# Nanobody mutations against an Alicyclobacillus helix-turn-helix protein

The target is a helix-turn-helix protein from Alicyclobacillus, or possibly one domain of it.

Target sequence: MKLSLNVPVVKQFMQKKGWNERDLARHMGISYTTVYRAMRGQRGVGGLFVKKLMCVVGGDLALDDVVIDVTLLPGGNEIQDKG

Starting nanobody, numbered sequentially along the chain: QVQLVESGGGLVQPGGSLRLSCAASGSISNIKGMGWYRQAPGKQRELVAHIVGRRLTNYADSVKGRFTISRDNAKNTVYLQMNSLKPEDTAVYYCNEGPADIKEALRLGLSEYYSWGQGTQVTVSS

All structures and outcomes here are computed, and none has been checked by experiment.

## Round 1: Val52 to Ser

The starting design is the first incumbent, or best design so far, and it has no reliable pose from which to read contacts. What happens when its Val52, in CDR2, becomes a small, polar serine?

The variant is expected to be a weaker binder and is dropped. Its placement is also uncertain, so no contact explains the difference.

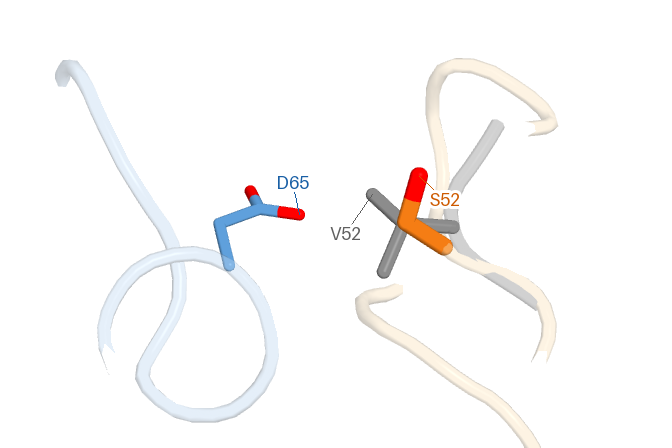
Val52 to Ser near target Asp65, with the old binder laid onto the new pose, the old side chain gray, the new one orange and target residues blue. These views use one predicted model apiece and draw its polar contacts as dashes; the description keeps to bonds found in a majority of the models.

## Round 2: Asn30 to Tyr

Binder Asn30, in CDR1, has no known partner yet. How does a large aromatic ring fare in its place?

The predicted interaction is about the same, and the incumbent stays. Neither design docks convincingly, so this says little about the position.

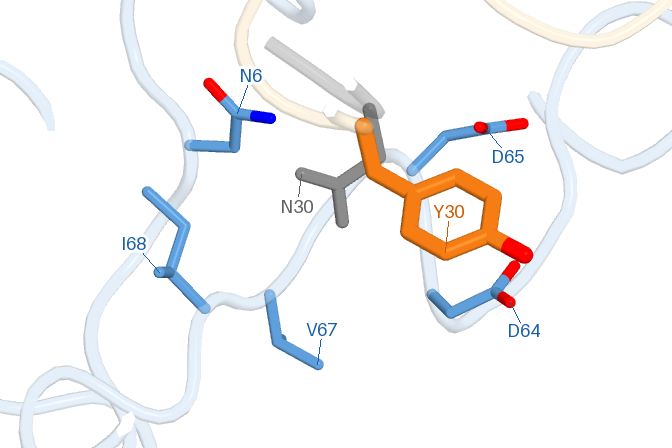
Asn30 to Tyr, with target Asn6, Asp64, Asp65, Val67 and Ile68.

## Round 3: Arg54 to Lys and Arg55 to Lys

Two CDR2 arginines, neither with defined contacts, become lysines. Does the choice of positive side chain matter?

The modelled interaction gets stronger, and both mutations are kept. A credible pose emerges: binder Lys54 lies against target Leu61 and forms a backbone hydrogen bond to Asp65, while binder Lys55 rests on target Gly59 and pairs backbone to backbone with Asp60. Slimmer side chains may let the loops approach closely, though neither mutation can be credited alone.

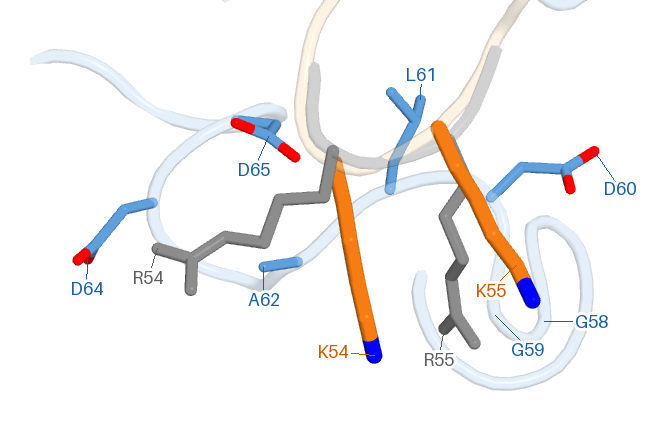
Arg54 to Lys and Arg55 to Lys, with target Gly59, Asp60, Leu61, Ala62 and Asp65.

## Round 4: Lys32 to Pro

Binder Lys32, in CDR1, makes no lasting contact with the target. What follows from putting proline there?

The result is a large predicted loss, and the mutation is discarded. The pose becomes unreliable. Proline restricts the backbone and lacks an amide hydrogen, so it may distort CDR1.

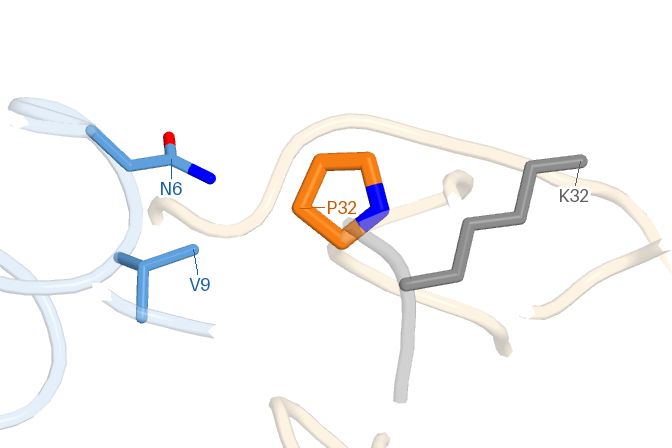
Lys32 to Pro, with target Asn6 and Val9.

## Round 5: Thr57 to Arg

Binder Thr57, in CDR2, forms a backbone hydrogen bond to target Lys16. What does arginine do here?

It is predicted to destabilize the complex, so threonine stays. The variant has no dependable placement. A long, positive side chain near the target's lysine may be repelled.

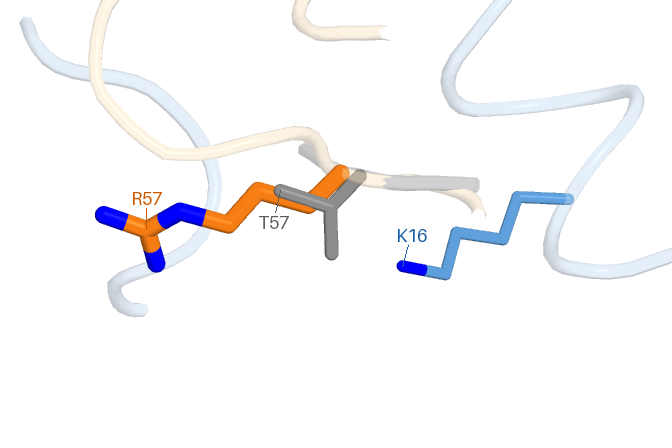
Thr57 to Arg, with target Lys16.

## Round 6: Ile102 to Asp

Binder Ile102, in CDR3, leans on target Gln12 and hydrogen-bonds to it through the backbone. How does a short acid compare?

Aspartate is expected to hurt greatly and is not kept. No clear docking remains. It may be too short to replace the packing or bring its charge to a useful partner.

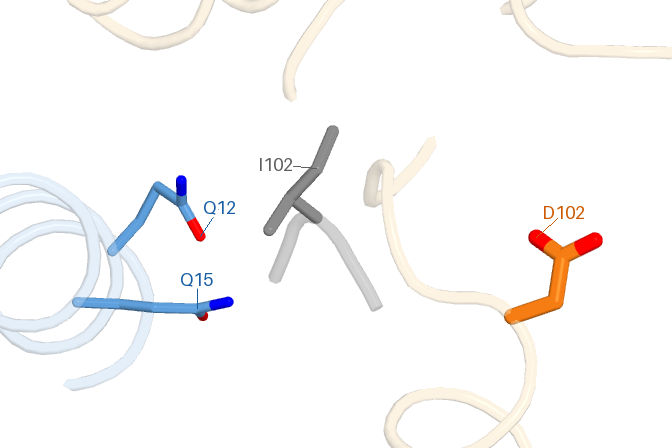
Ile102 to Asp near target Gln12 and Gln15, with the variant laid onto the earlier pose.

## Round 7: Lys55 to Leu and Leu56 to Gly

Binder Lys55 contacts target Gly59 and Asp60, and binder Leu56 nestles among target Gln12, Phe13, Lys16, Asp60 and Leu61. What if leucine takes the first position and glycine the second?

The modelled interaction gets far weaker, and the incumbent holds. The pose is no longer trustworthy. Glycine probably leaves the leucine's site empty, but the two effects cannot be separated.

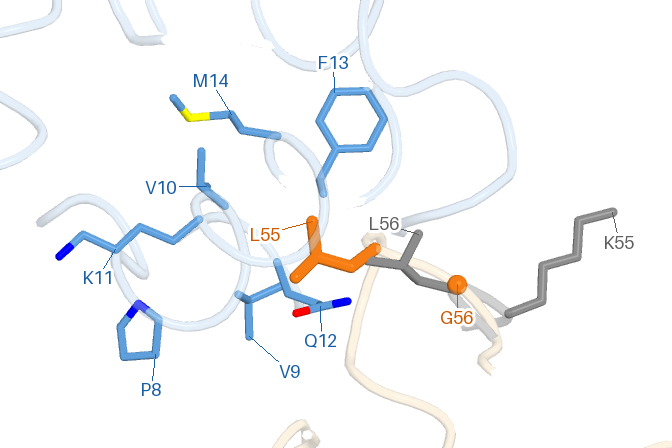
Lys55 to Leu and Leu56 to Gly near target Val9, Gln12 and Phe13, with the variant laid onto the earlier pose.

## Round 8: Ile102 to Glu

Binder Ile102 still packs against target Gln12, with a backbone hydrogen bond. What about glutamate, one carbon longer than aspartate?

This is a predicted gain, and the variant becomes the incumbent. Glu102 itself finds no consistent partner, but the pose shifts. Binder Asn30 and Lys54 hydrogen-bond to the backbones of target Val67 and Gly58, respectively, and binder Ala100 meets target Val9. Binder Ile31 leaves target Asn6, and binder Val52 leaves target Gln12.

The benefit may come from this rearrangement. Given aspartate's result, negative charge alone does not explain it.

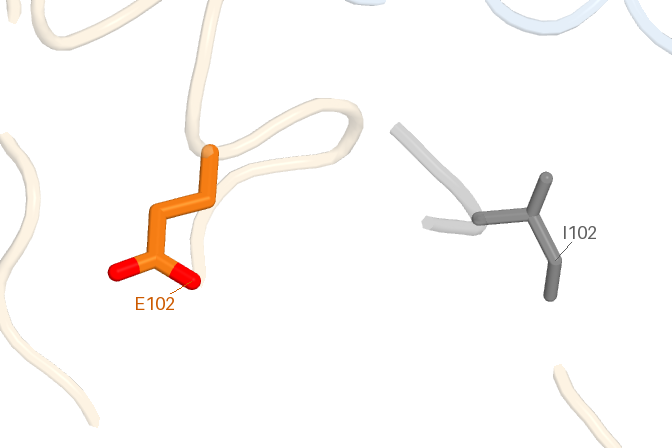
Ile102 to Glu, with the old binder laid onto the new pose and no target residue close enough to draw.

## Round 9: Leu108 to Ile

Binder Leu108, in CDR3, sits against target Val7, Arg40 and Ile79. Is its isomer interchangeable with it?

The isoleucine variant is expected to be a weaker binder and is set aside. Ile108 has no steady contact, and the pose moves. Binder Glu102 gains a backbone hydrogen bond to target Gln12, but binder Asn30, Leu56 and Ala100 lose hydrogen bonds to target Val67, Asp60 and Gln12, respectively. Branching nearer the backbone may alter how CDR3 sits.

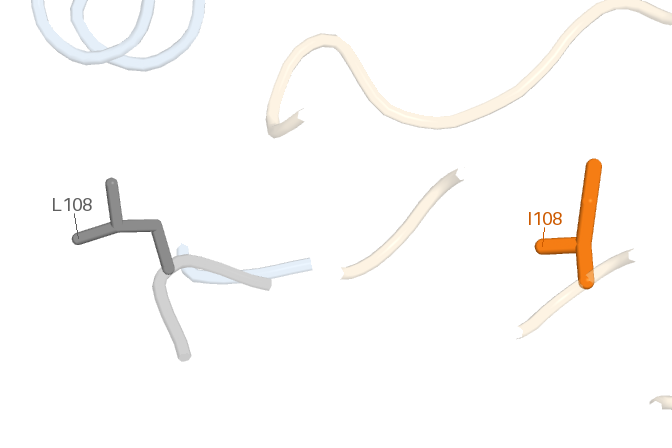
Leu108 to Ile, with the old binder laid onto the new pose and no target residue close enough to draw.

## Round 10: Asn58 to Ser

Binder Asn58, in CDR2, only grazes target Gln12 and Lys16. What does a shorter polar residue change?

Serine is predicted to stabilize the complex and is carried forward. It hydrogen-bonds to target Lys16, perhaps because a compact hydroxyl fits better than an amide. As the pose adjusts, binder Glu102 gains a backbone hydrogen bond to target Gln12. Binder Asn30 and Ala100 lose their bonds to target Val67 and Gln12, and binder Asp101 comes off target Pro8.

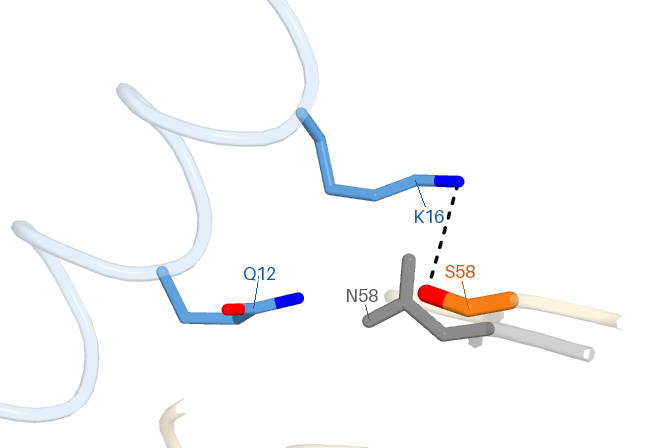
Asn58 to Ser, with target Gln12 and Lys16.

## Round 11: Gly53 to Ile

Binder Gly53, in CDR2, just brushes target Leu61 and Asp65. What comes of adding a branched hydrophobic side chain?

A large predicted loss follows, and glycine remains. The binder no longer settles into a credible position. There may be no room for isoleucine, or the loop may need glycine's backbone freedom.

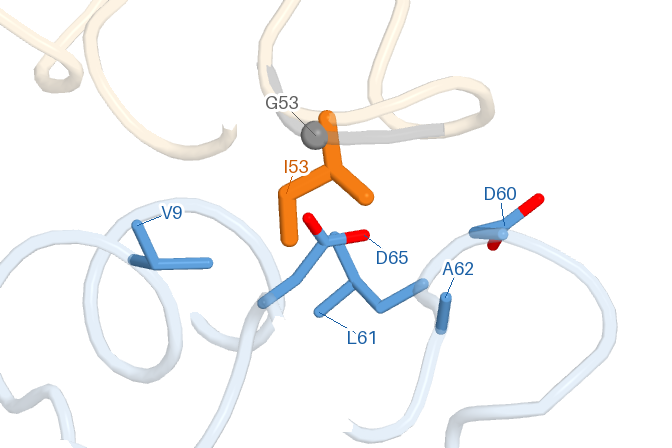
Gly53 to Ile near target Val9, Leu61 and Asp65, with the variant laid onto the earlier pose.

## Round 12: Leu56 to His

Binder Leu56 packs among target Gln12, Phe13, Lys16, Asp60 and Leu61, and its backbone bonds to that of Asp60. How does histidine do?

The variant is expected to be a much weaker binder and is rejected. Its docking is uncertain. A flat, polar ring probably fits poorly against the target's hydrophobic Phe13 and Leu61.

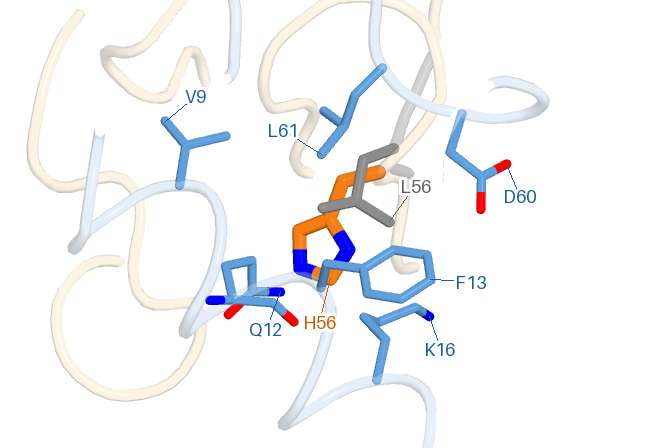
Leu56 to His near target Phe13, Lys16 and Leu61, with the variant laid onto the earlier pose.

## Round 13: Ser58 to Pro and Glu102 to Leu

Binder Ser58 hydrogen-bonds to target Lys16, and binder Glu102 now bonds to target Gln12 through both backbone and side chain. What happens when both turn nonpolar?

The pair is predicted to destabilize the complex severely, and neither is kept. No reliable pose survives. Losing side-chain hydrogen bonds is a plausible cause, as is strain from proline, but the blame cannot be divided.

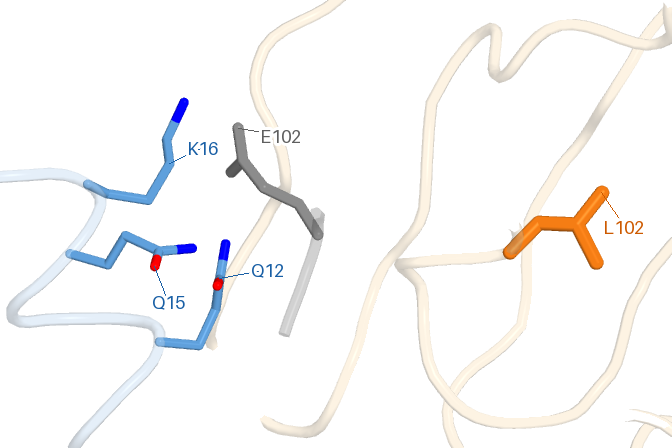
Glu102 to Leu near target Gln12, Gln15 and Lys16, with the variant laid onto the earlier pose.

## Round 14: Asn30 to Asp

Binder Asn30 now makes a backbone hydrogen bond to target Asn6. What is the effect of an acid of nearly the same shape?

The modelled interaction gets much weaker, so asparagine stays. Asp30 keeps the same bond, leaving the drop unexplained by contacts. Repulsion from nearby target Asp64 is one possibility.

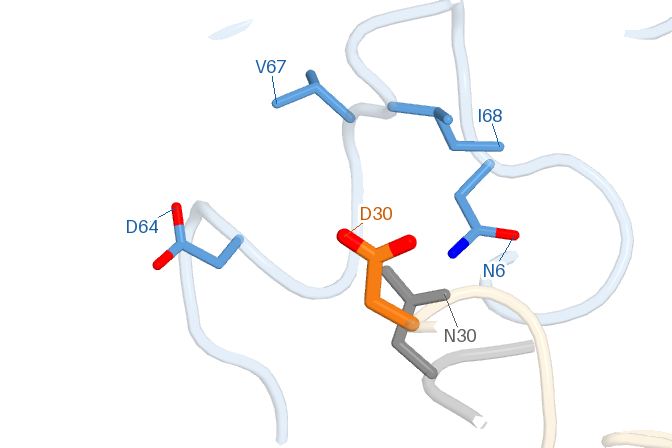
Asn30 to Asp, with target Asn6, Asp64, Val67 and Ile68.

## Round 15: Leu56 to Phe

Binder Leu56 still occupies the site formed by target Gln12, Phe13, Lys16, Asp60 and Leu61. How does a larger hydrophobic residue compare?

Phenylalanine is expected to hurt badly and is discarded. The pose again becomes doubtful. Taken with histidine, this suggests that the site needs leucine's size and shape as well as its hydrophobicity.

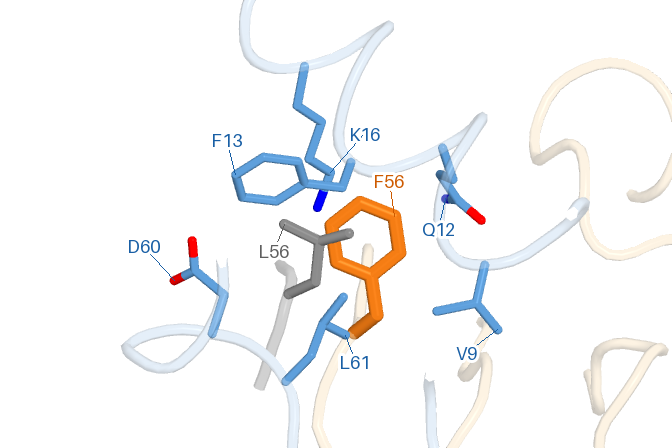
Leu56 to Phe, with target Val9, Gln12, Phe13, Lys16, Asp60 and Leu61.

## Round 16: Lys55 to Tyr

Binder Lys55 rests on target Asp60, and their backbones share a hydrogen bond. What does tyrosine make of this position?

It brings a large predicted loss, and the incumbent is unchanged. Tyr55 preserves both contacts and binder Val52 regains target Gln12, but binder Lys54 slips off target Leu61. That slip, or the missing positive charge beside Asp60, may contribute, though the contacts hardly explain so steep a fall.

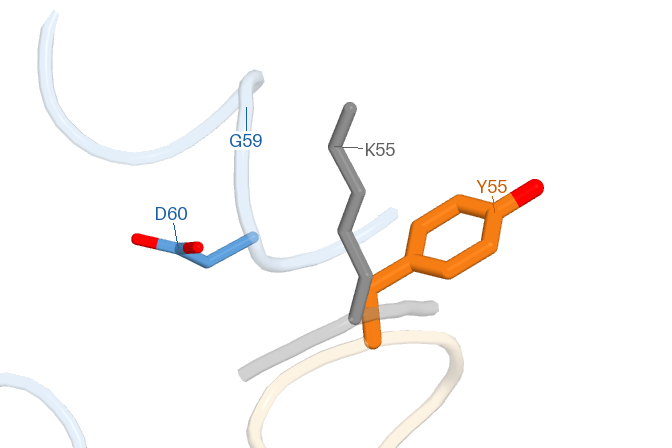
Lys55 to Tyr, with target Gly59 and Asp60.

## Round 17: Ile31 to Asp

Binder Ile31, in CDR1, makes only glancing contact with target Asn6, Pro8, Val9 and Ile68. How does aspartate fare here?

The variant is expected to be a stronger binder and becomes the incumbent. Asp31 packs against target Pro8, while binder Val52 and Lys55 regain target Gln12 and Gly59, respectively. No salt bridge appears at Asp31, so the smaller residue may simply let the binder seat better.

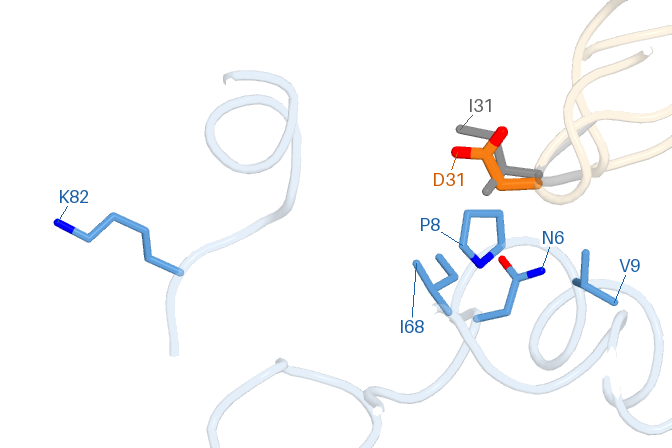
Ile31 to Asp, with target Asn6, Pro8, Val9, Ile68 and Lys82.

## The resulting design

The overall best carries Ile31 to Asp, Arg54 to Lys, Arg55 to Lys, Asn58 to Ser and Ile102 to Glu. It is expected to be a far stronger binder than the start, although confidence in its modelled interface is only moderate.

Final sequence: QVQLVESGGGLVQPGGSLRLSCAASGSISNDKGMGWYRQAPGKQRELVAHIVGKKLTSYADSVKGRFTISRDNAKNTVYLQMNSLKPEDTAVYYCNEGPADEKEALRLGLSEYYSWGQGTQVTVSS

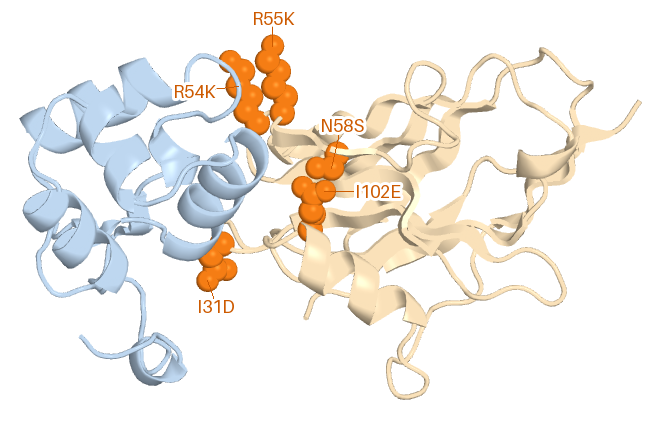
The final complex, with the target pale blue, the binder pale orange and side chains that differ from the start as orange spheres.

## What this target wants from a binder

The predictions favor a CDR2 that spans the target's Gln12 to Lys16 helix and its Gly59 to Ala62 loop. Binder Leu56 is central, packed against target Phe13 and Leu61. Beside it, the models prefer glycine at binder position 53, lysines at 54 and 55, and small polar Thr57 and Ser58, which bond to target Lys16. Binder Val52 covers target Val9 and Gln12.

In CDR3, they favor a long acid at position 102: in the final model, Glu102 hydrogen-bonds to target Gln12 and forms a salt bridge with Lys16. Binder Asp101 and Lys103 meet target Gln15, and binder Ala100 meets target Pro8, though none of these binder positions was varied. In CDR1, neutral Asn30 bonds to target Asn6 and the Asp64 backbone, while compact Asp31 lies on target Pro8.

The predictions argue against rings at binder positions 55 and 56, bulk at 53, serine at 52, arginine at 57, proline at 32, isoleucine at 108, and aspartate at 30 or 102.